Mutating a minibinder against Cse2/CasB

The target is the type I-E CRISPR-associated protein Cse2/CasB from Streptomycetaceae.

Target sequence: MPMTTAEVDTPAGHDSSALAEPRVDRLAPYDEFVMKVREACGEPGTQQALRRGLGKPLDEMPARTHAALLRRGLVPDSARPTEKRAYYAVAALIAARPRTMRKADDHAMEPEDAGAASGQDEGVADPSGADPAHTAGSETERPTDQRPSWGTSLGTSLAQAVTRDRPDGTRAGGIESRLHLLVRQETDGMYRMLPAIARHLGSSGVPIDYGRLLHDIAFWRYQRGETAMRWLEDFYRTIRRATRDD

Starting binder: MSKKTEKAVKKLLKDFEKFFKKFLKEFEKMVEEGASEEDLEDLYDEFLKKAPKNVNKSTKDDEVGAIVSNVFLDLSEGSQEIFEKMLDELDD

Structure prediction before any mutation:
């Protein structure tokens, strides 16, 4: 909320494109789950218990993995088994991150407003990939006029990895091919591929929006075609924007 | 797949296997010495950073490089499954 005396410091320090956009309400329960899992992973025993769920279907989950989530009430009782599997899988992905990333969480797990709360909230941006009149409307139009954000999809994250220096030397076409393979997977294959994809993103310095990921995969069995289309669109849109800005 | 691609993939498979065998050997040693799970995680992370360091640099053809990179990601997936299973066995 940068704008009390609007005519004063409008520009810097709170670039409207850099200000945190509010997230759509539909992501809130997933974001809350992710936050609680990140906190729980601060305990090594809990982190290890959650990691043991990596890549496993629900009927192969160890009792300690179930206990780590259920004792904390983190998985909705109303969730069906396919939805529950997504919660377990995302918890395991968070737990399986390298130690340095988990320790960084201990310092960076602040509410969104810790980094941006003074930022704003009356603006809306409505671009479909265009660079709109980047000039604010007539002056007092606030950044909070923008639509709520769906966060960063896995397709966007993979595109970001394509445009960054990659420590392992992976070529852009390889990442693209991996995405194409991923979106054709049925449920078991998708869960099998996620851990390596997540690790690659981490090694490339690309953050994963785990709340958006959980939202996208919870109903993979029934919505794979829609999710696939969104991830692919995000991937290519992000690539085009990065190429244009160069 | 072209013969150039086949050669590159075979080289990747051999190199990855060589580094993975070294990782397995060190893993066993560290377990016998009582290493923590966090230390074993660090060992696996270092293996992944080192194993393919110059794979893409050895292929100048972008199409060949893309295929080799995708195979590397596939190998990484398999090695991670093995590593997680090895951690499971330590619980038992």
């Amino acid at each position: 909320m940068p704008m009390t005396t609007a005519e004063v410091d409008t520009p810097a320090g709170h670039d409207s494109s850099a200000l945190a956009e509010p997230r759509v309400d539909r992501l809130a329960p997933y974001d809350e789950f992710v936050m609680k899992v990140r906190e729980a992973c601060g305990e090594p025993g809990t982190q290890q218990a959650l990691r043991r769920g990596l890549g496993k279907p629900l009927d192969e989950m160890p009792a300690r993995t179930h206990a780590a989530l259920l004792r904390r009430g983190l998985v909705p009782d109303s969730a069906r088994p396919t939805e529950k599997r997504a919660y377990y899988a995302v918890a395991a992905l968070i737990a399986a991150r390298p130690r340095t990333m988990r320790k960084a969480d201990d310092h960076a797990m602040e509410p969104e407003d810790a980094g941006a709360a003074s930022g704003q909230d009356e603006g809306v941006a409505d671009p479909s990939g265009a660079d709109p009149a980047h000039t604010a409307g007539s002056e007092t139009e606030r950044p909070t006029d923008q639509r709520p954000s769906w966060g960063t999809s896995l397709g966007t994250s993979l595109a970001q990895a394509v445009t960054r220096d990659r420590p392992d030397g992976t070529r852009a076409g390889g990442i693209e091919s991996r995405l194409h393979l991923l979106v054709r997977q049925e449920t078991d294959g998708m869960y099998r591929m996620l851990p390596a994809i997540a690790r690659h993103l981490g090694s490339s310095g690309v953050p994963i929006d785990y709340g958006r990921l959980l939202h996208d995969i919870a109903f993979w069995r029934y919505q794979r075609g829609e999710t696939a289309m969104r991830w692919l669109e995000d991937f290519y849109r992000t690539i085009r924007r990065a190429t244009r800005d160069d | 797949m072209s013969k150039k691609t086949e050669k590159a993939v075979k080289k990747l498979l051999k190199d990855f296997e060589k580094f993975f065998k070294k990782f397995l050997k060190e893993f066993e040693k560290m377990v016998e010495e009582g290493a923590s799970e966090e230390d074993l995680e660090d060992l696996y992370d270092e293996f992944l950073k080192k194993a393919p360091k110059n794979v893409n640099k050895s292929t100048k053809d972008d199409e060949v490089g893309a295929i080799v990179s995708n195979v590397f990601l596939d190998l990484s997936e398999g090695s991670q499954e093995i590593f997680e299973k090895m951690l499971d066995e330590l619980d038992d």

Nothing here has been measured: every structure and every effect on binding is a computed prediction.

What happens when the binder takes Glu41Ala in helix 2 and Glu84Ser in helix 3? It ranks lower than the start. Glu41 formed salt bridges with the target's Arg51 and Arg102 and a hydrogen bond with Gln47, whereas alanine only rests against Arg51. Ser84 gives up a bridge to that same arginine. Removing acids from this basic patch probably explains the drop.

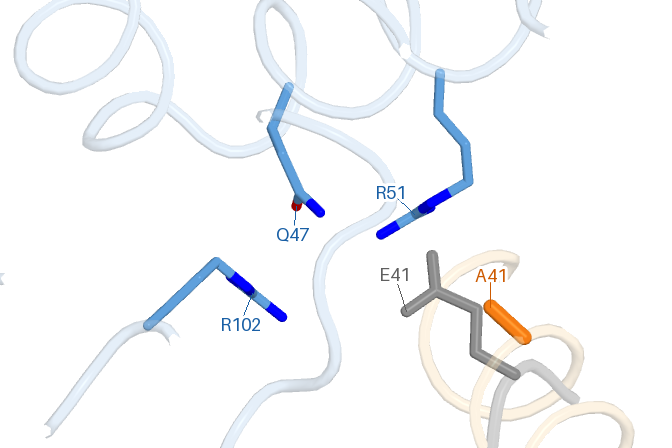
Glu41Ala beside target Gln47, Arg51 and Arg102, with the old side chain gray, the new one orange and target residues blue. Each close-up shows one of several predicted models, with close polar atoms joined by dashes; the text goes by what most predictions agree on, which may be fewer bonds.

How do Asp42Arg in helix 2 and Glu77Tyr in helix 3 fare? The design ranks far lower than the start. Asp42 paired with the target's Arg99; arginine, which that neighbour may repel, finds no lasting partner. Tyr77 keeps the glutamate's contact with target Met193 but loses Ala196 and the salt bridge to Arg178, and the binder shifts.

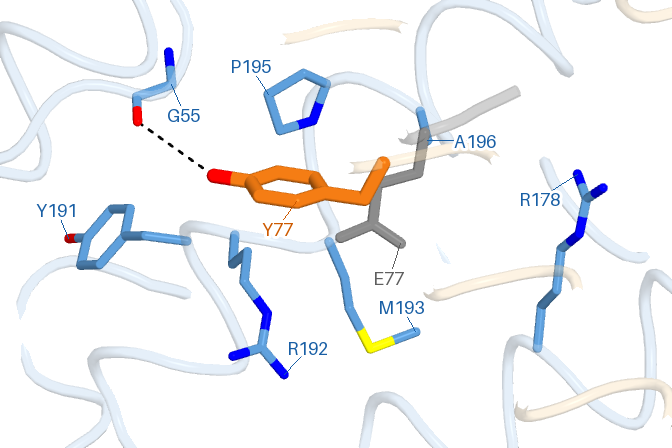
Glu77Tyr among target residues including Arg178, Met193 and Ala196.

And Glu41Trp with Glu77Gln? This pair also ranks far lower. Tryptophan lies against the target's Arg51 without replacing Glu41's polar bonds. Gln77 exchanges its bridge to target Arg178 for a hydrogen bond to the backbone of Arg192, and the binder moves. The trial cannot tell us how to divide the cost.

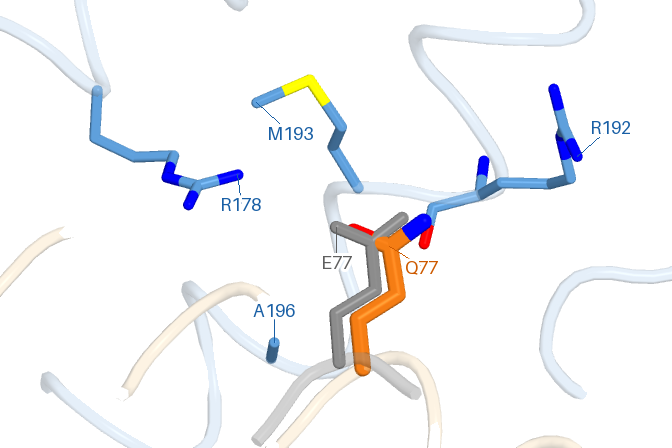
Glu77Gln with target Arg178, Arg192, Met193 and Ala196.

What comes of Gly65Tyr and Leu73Trp, both in helix 3? The design ranks higher than the start. Gly65 only grazed the target's Arg171; tyrosine leans on it and hydrogen-bonds to the backbone of Gly173 and Gly174. Trp73 keeps leucine's contacts with target Arg178 and His200, adds Ala196 and Ile197, and bonds to the Gly173 backbone as the binder repositions. Large rings with hydrogen-bond donors seem to suit this glycine-rich loop. Both mutations are carried forward in the running best.

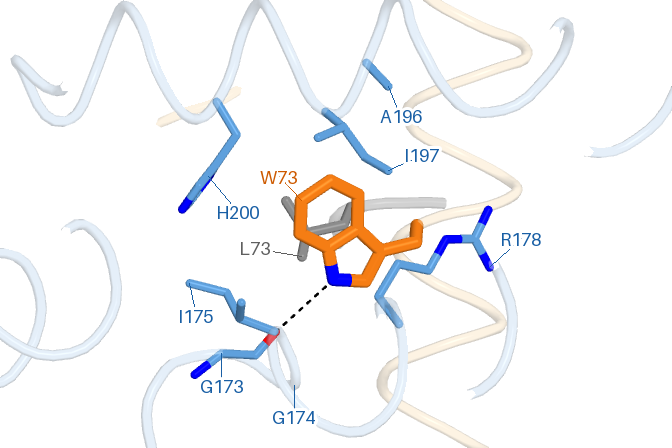
Leu73Trp among target residues including Gly173, Arg178, Ala196, Ile197 and His200.

Where do Gln80Lys and Leu87Ala, further along helix 3, leave us? Far lower in rank than the running best, with no reliable placement on the target. Gln80 lay against the target's Pro195 and Arg199 and bonded to the Ala196 backbone, while Leu87 only brushed Arg51 and Arg52. Lysine may be repelled by Arg199, but without a trustworthy structure that is conjecture.

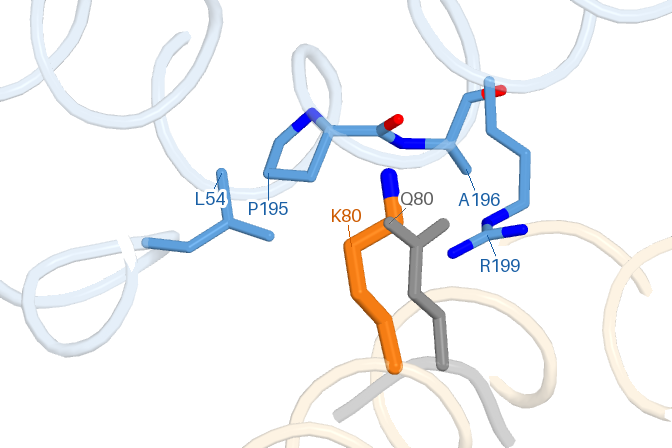
Gln80Lys laid onto the earlier pose, near target Leu54, Pro195, Ala196 and Arg199.

What about Phe19Asp in helix 1 with Glu38Tyr in helix 2? The variant ranks far lower than the running best. Tyr38 abandons the salt bridge to the target's Arg99 for contacts with Pro44, Gln47 and Gln48. Position 19 has no steady target contact in either form, though replacing a hydrophobic ring with a charge could unsettle the binder's own fold.

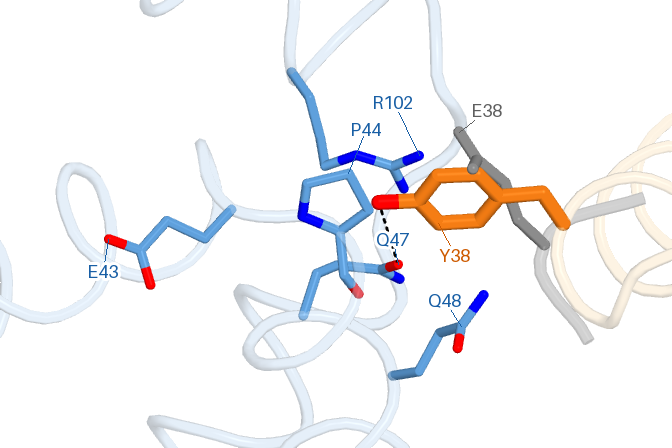
Glu38Tyr near target Pro44, Gln47 and Gln48, with the old binder laid onto the new pose.

Suppose we combine Asn54Thr in helix 2 with Asn70Glu and Leu87Tyr in helix 3? The result ranks far lower, and its position on the target is uncertain. Asn70 hydrogen-bonded to the target's Arg178; the other two residues were at the fringe of the interface. Glutamate looks a natural partner for arginine, and the contacts leave the drop unexplained.

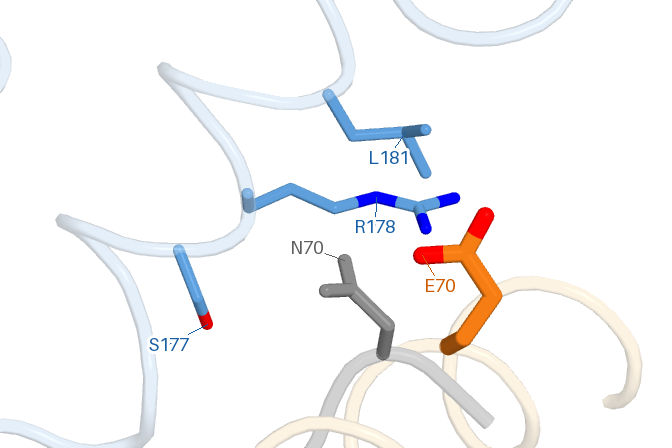
Asn70Glu laid onto the earlier pose, beside target Ser177, Arg178 and Leu181.

How does the binder respond to Tyr44Asp in helix 2 and Asp62Val in helix 3? It ranks far lower, again without a dependable binding arrangement. Tyr44 rested on the target's Arg199, and Asp62 formed a salt bridge with Arg171. Aspartate lacks the ring's broad surface and valine lacks the charge, so either loss could matter.

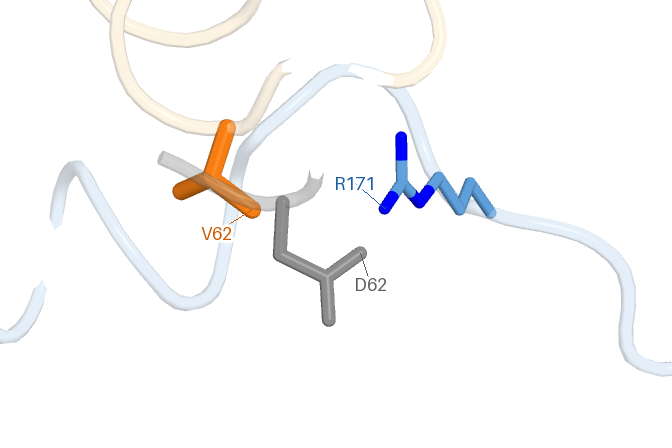
Asp62Val laid onto the earlier pose, beside target Arg171.

What do Ala66Phe and Glu77Trp do in helix 3? They rank lower than the running best. Alanine scarcely reached the target's Ser177; phenylalanine settles on Gly173, while the binder's neighbouring Tyr65 loses its hold on Arg171 and Gly174, perhaps through crowding. Trp77 still touches target Met193 and Ala196 but forfeits the bridge to Arg178.

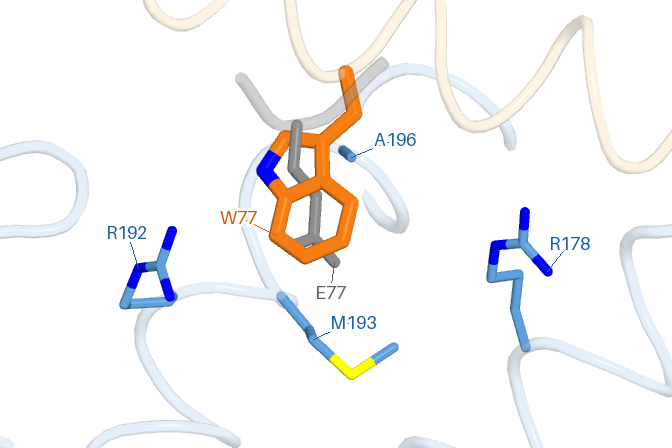
Glu77Trp with target Arg178, Arg192, Met193 and Ala196.

Now take Leu48His in helix 2 with Ala66Leu and Leu87Tyr: what follows? A design that ranks far lower. His48 retains contact with the target's Arg199, Leu66 reaches Gly173, and Tyr87 lies against Arg51 and Arg52. But the binder shifts, breaking Tyr65's bond to target Gly174 and Asn70's to Arg178. The new contacts apparently do not repay those displaced.

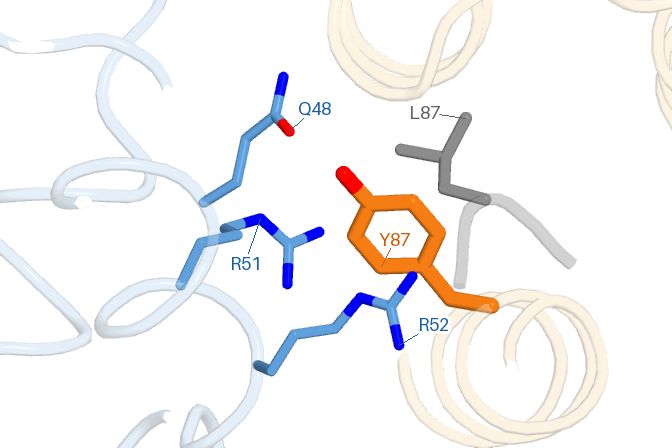
Leu87Tyr near target Gln48, Arg51 and Arg52.

How do Glu38Gln, Asp45Glu and Ala66Val compare with the running best? Together they rank far lower. Gln38 loses its salt bridge to the target's Arg99 and hydrogen-bonds to Arg102. Glu45, in helix 2, preserves the bridge to Arg199. Val66 meets Gly173, and both Tyr65 and Trp73 lose backbone bonds to that target loop. Every enlargement tried at 66 accompanies such a loss, suggesting little spare room.

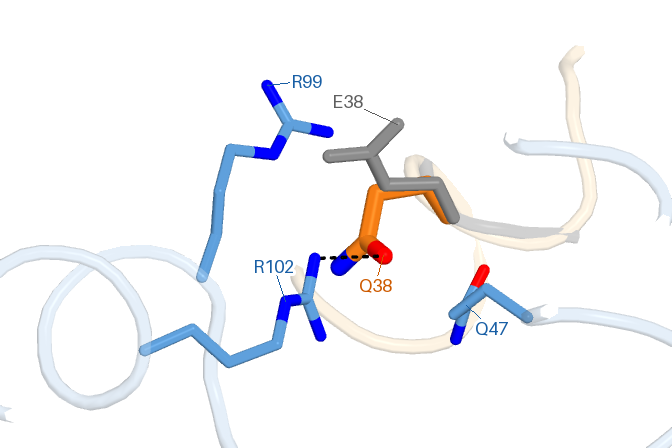
Glu38Gln near target Gln47, Arg99 and Arg102, with the old binder laid onto the new pose.

What if Glu38Tyr comes with Asn54His? Once more the design ranks far lower. Tyrosine touches the target's Pro44 and Arg99 but cannot form a salt bridge, and His54 loses asparagine's faint contact with Gly173. Each neutral replacement at 38 has come with a large drop, hinting that its charge matters, though none was tested alone.

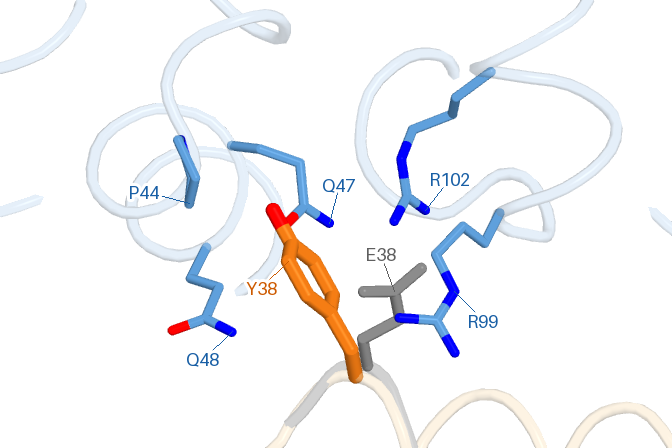
Glu38Tyr near target Pro44, Arg99 and Arg102, with the old binder laid onto the new pose.

Where does Tyr65Glu with Glu77Asp land? It ranks lower than the running best. Glu65 merely skims the target's Gly173, surrendering the ring's contact with Arg171 and its backbone bonds. Asp77 keeps its charge but, being shorter, hardly reaches target Arg178 or Met193. Charge seems a poor substitute for reach here.

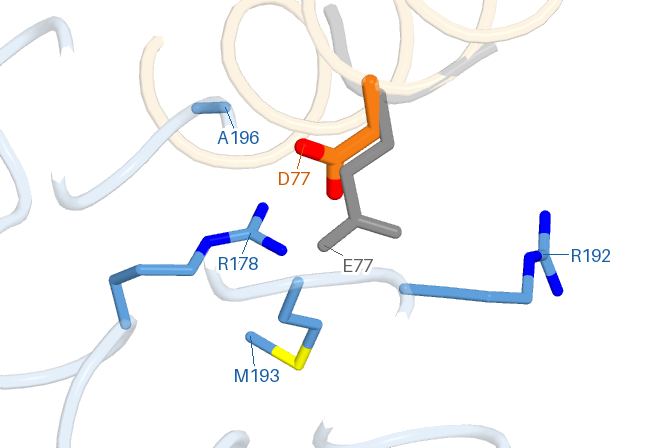
Glu77Asp with target Arg178, Arg192, Met193 and Ala196.

What is the effect of Asp45Tyr and Asn70Ser? The pair ranks far lower. Tyr45 trades the salt bridge to the target's Arg199 for contact with Pro98 and Ser203. Ser70 bonds to target Arg178 through the backbone in place of asparagine's side-chain bond. Tyr65 and Trp73 also lose bonds to the target's loop, so the cost probably extends beyond the mutated sites.

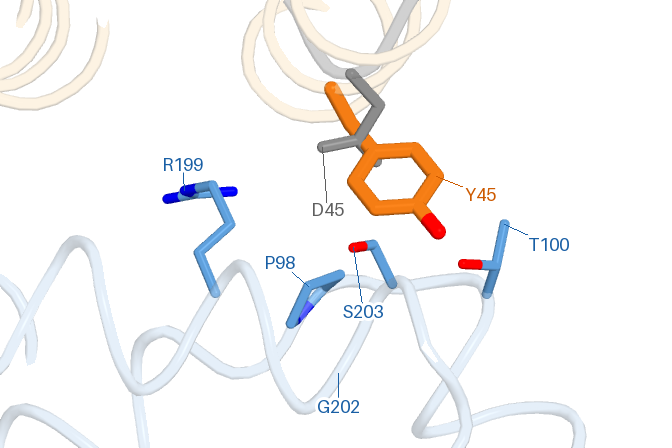
Asp45Tyr among target residues including Pro98, Arg199 and Ser203.

And what of Glu38Asp, Glu77Gln and Asp88Ser? This design ranks higher and becomes the running best, keeping all three. Asp38 retains the bridge to the target's Arg99 and adds Arg102. Gln77 now hydrogen-bonds to target Arg178 and lies against Arg192 and Met193. Ser88, in helix 3, lets go of a bridge to target Arg52, while the binder's Glu37 gains one. No mutation can be credited alone, and Glu77Gln's earlier appearance in a much lower-ranked pair suggests that context matters.

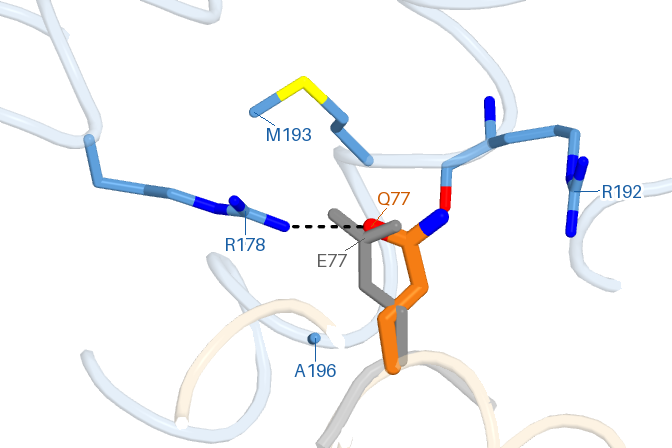
Glu77Gln with target Arg178, Arg192, Met193 and Ala196.

The best design overall thus carries Glu38Asp, Gly65Tyr, Leu73Trp, Glu77Gln and Asp88Ser. It ranks far higher than the start, with a confidently predicted interface.

Final binder: MSKKTEKAVKKLLKDFEKFFKKFLKEFEKMVEEGASEDDLEDLYDEFLKKAPKNVNKSTKDDEVYAIVSNVFWDLSQGSQEIFEKMLSELDD

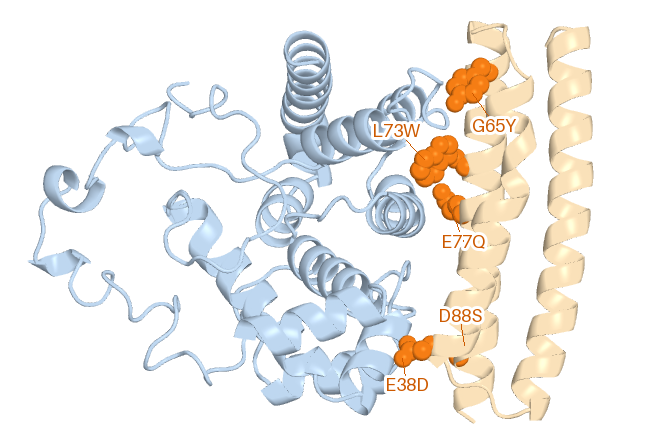
The final complex, with the target pale blue, the binder pale orange and side chains that differ from the start as orange spheres.

So what does this target want? The predictions favor acids facing its arginines: binder positions 37 and 91 toward Arg52, 38 and 42 toward Arg99, 41 and 84 toward Arg51, 45 toward Arg199, 62 toward Arg171 and 74 toward Arg178. They favor hydrogen-bonding aromatics at 65 and 73 against the target's Gly173 loop, with Tyr44, Leu48 and Gln80 retained against its Arg199. Asparagine suits 70, and 77 appears to want a polar side chain long enough to reach target Arg178, charged or not. Since the mutations came in groups, the cautions are tentative: avoid positive charges near the target's arginines, enlarging Ala66, putting rings in place of the bridging acids, or charging the binder's Phe19 position.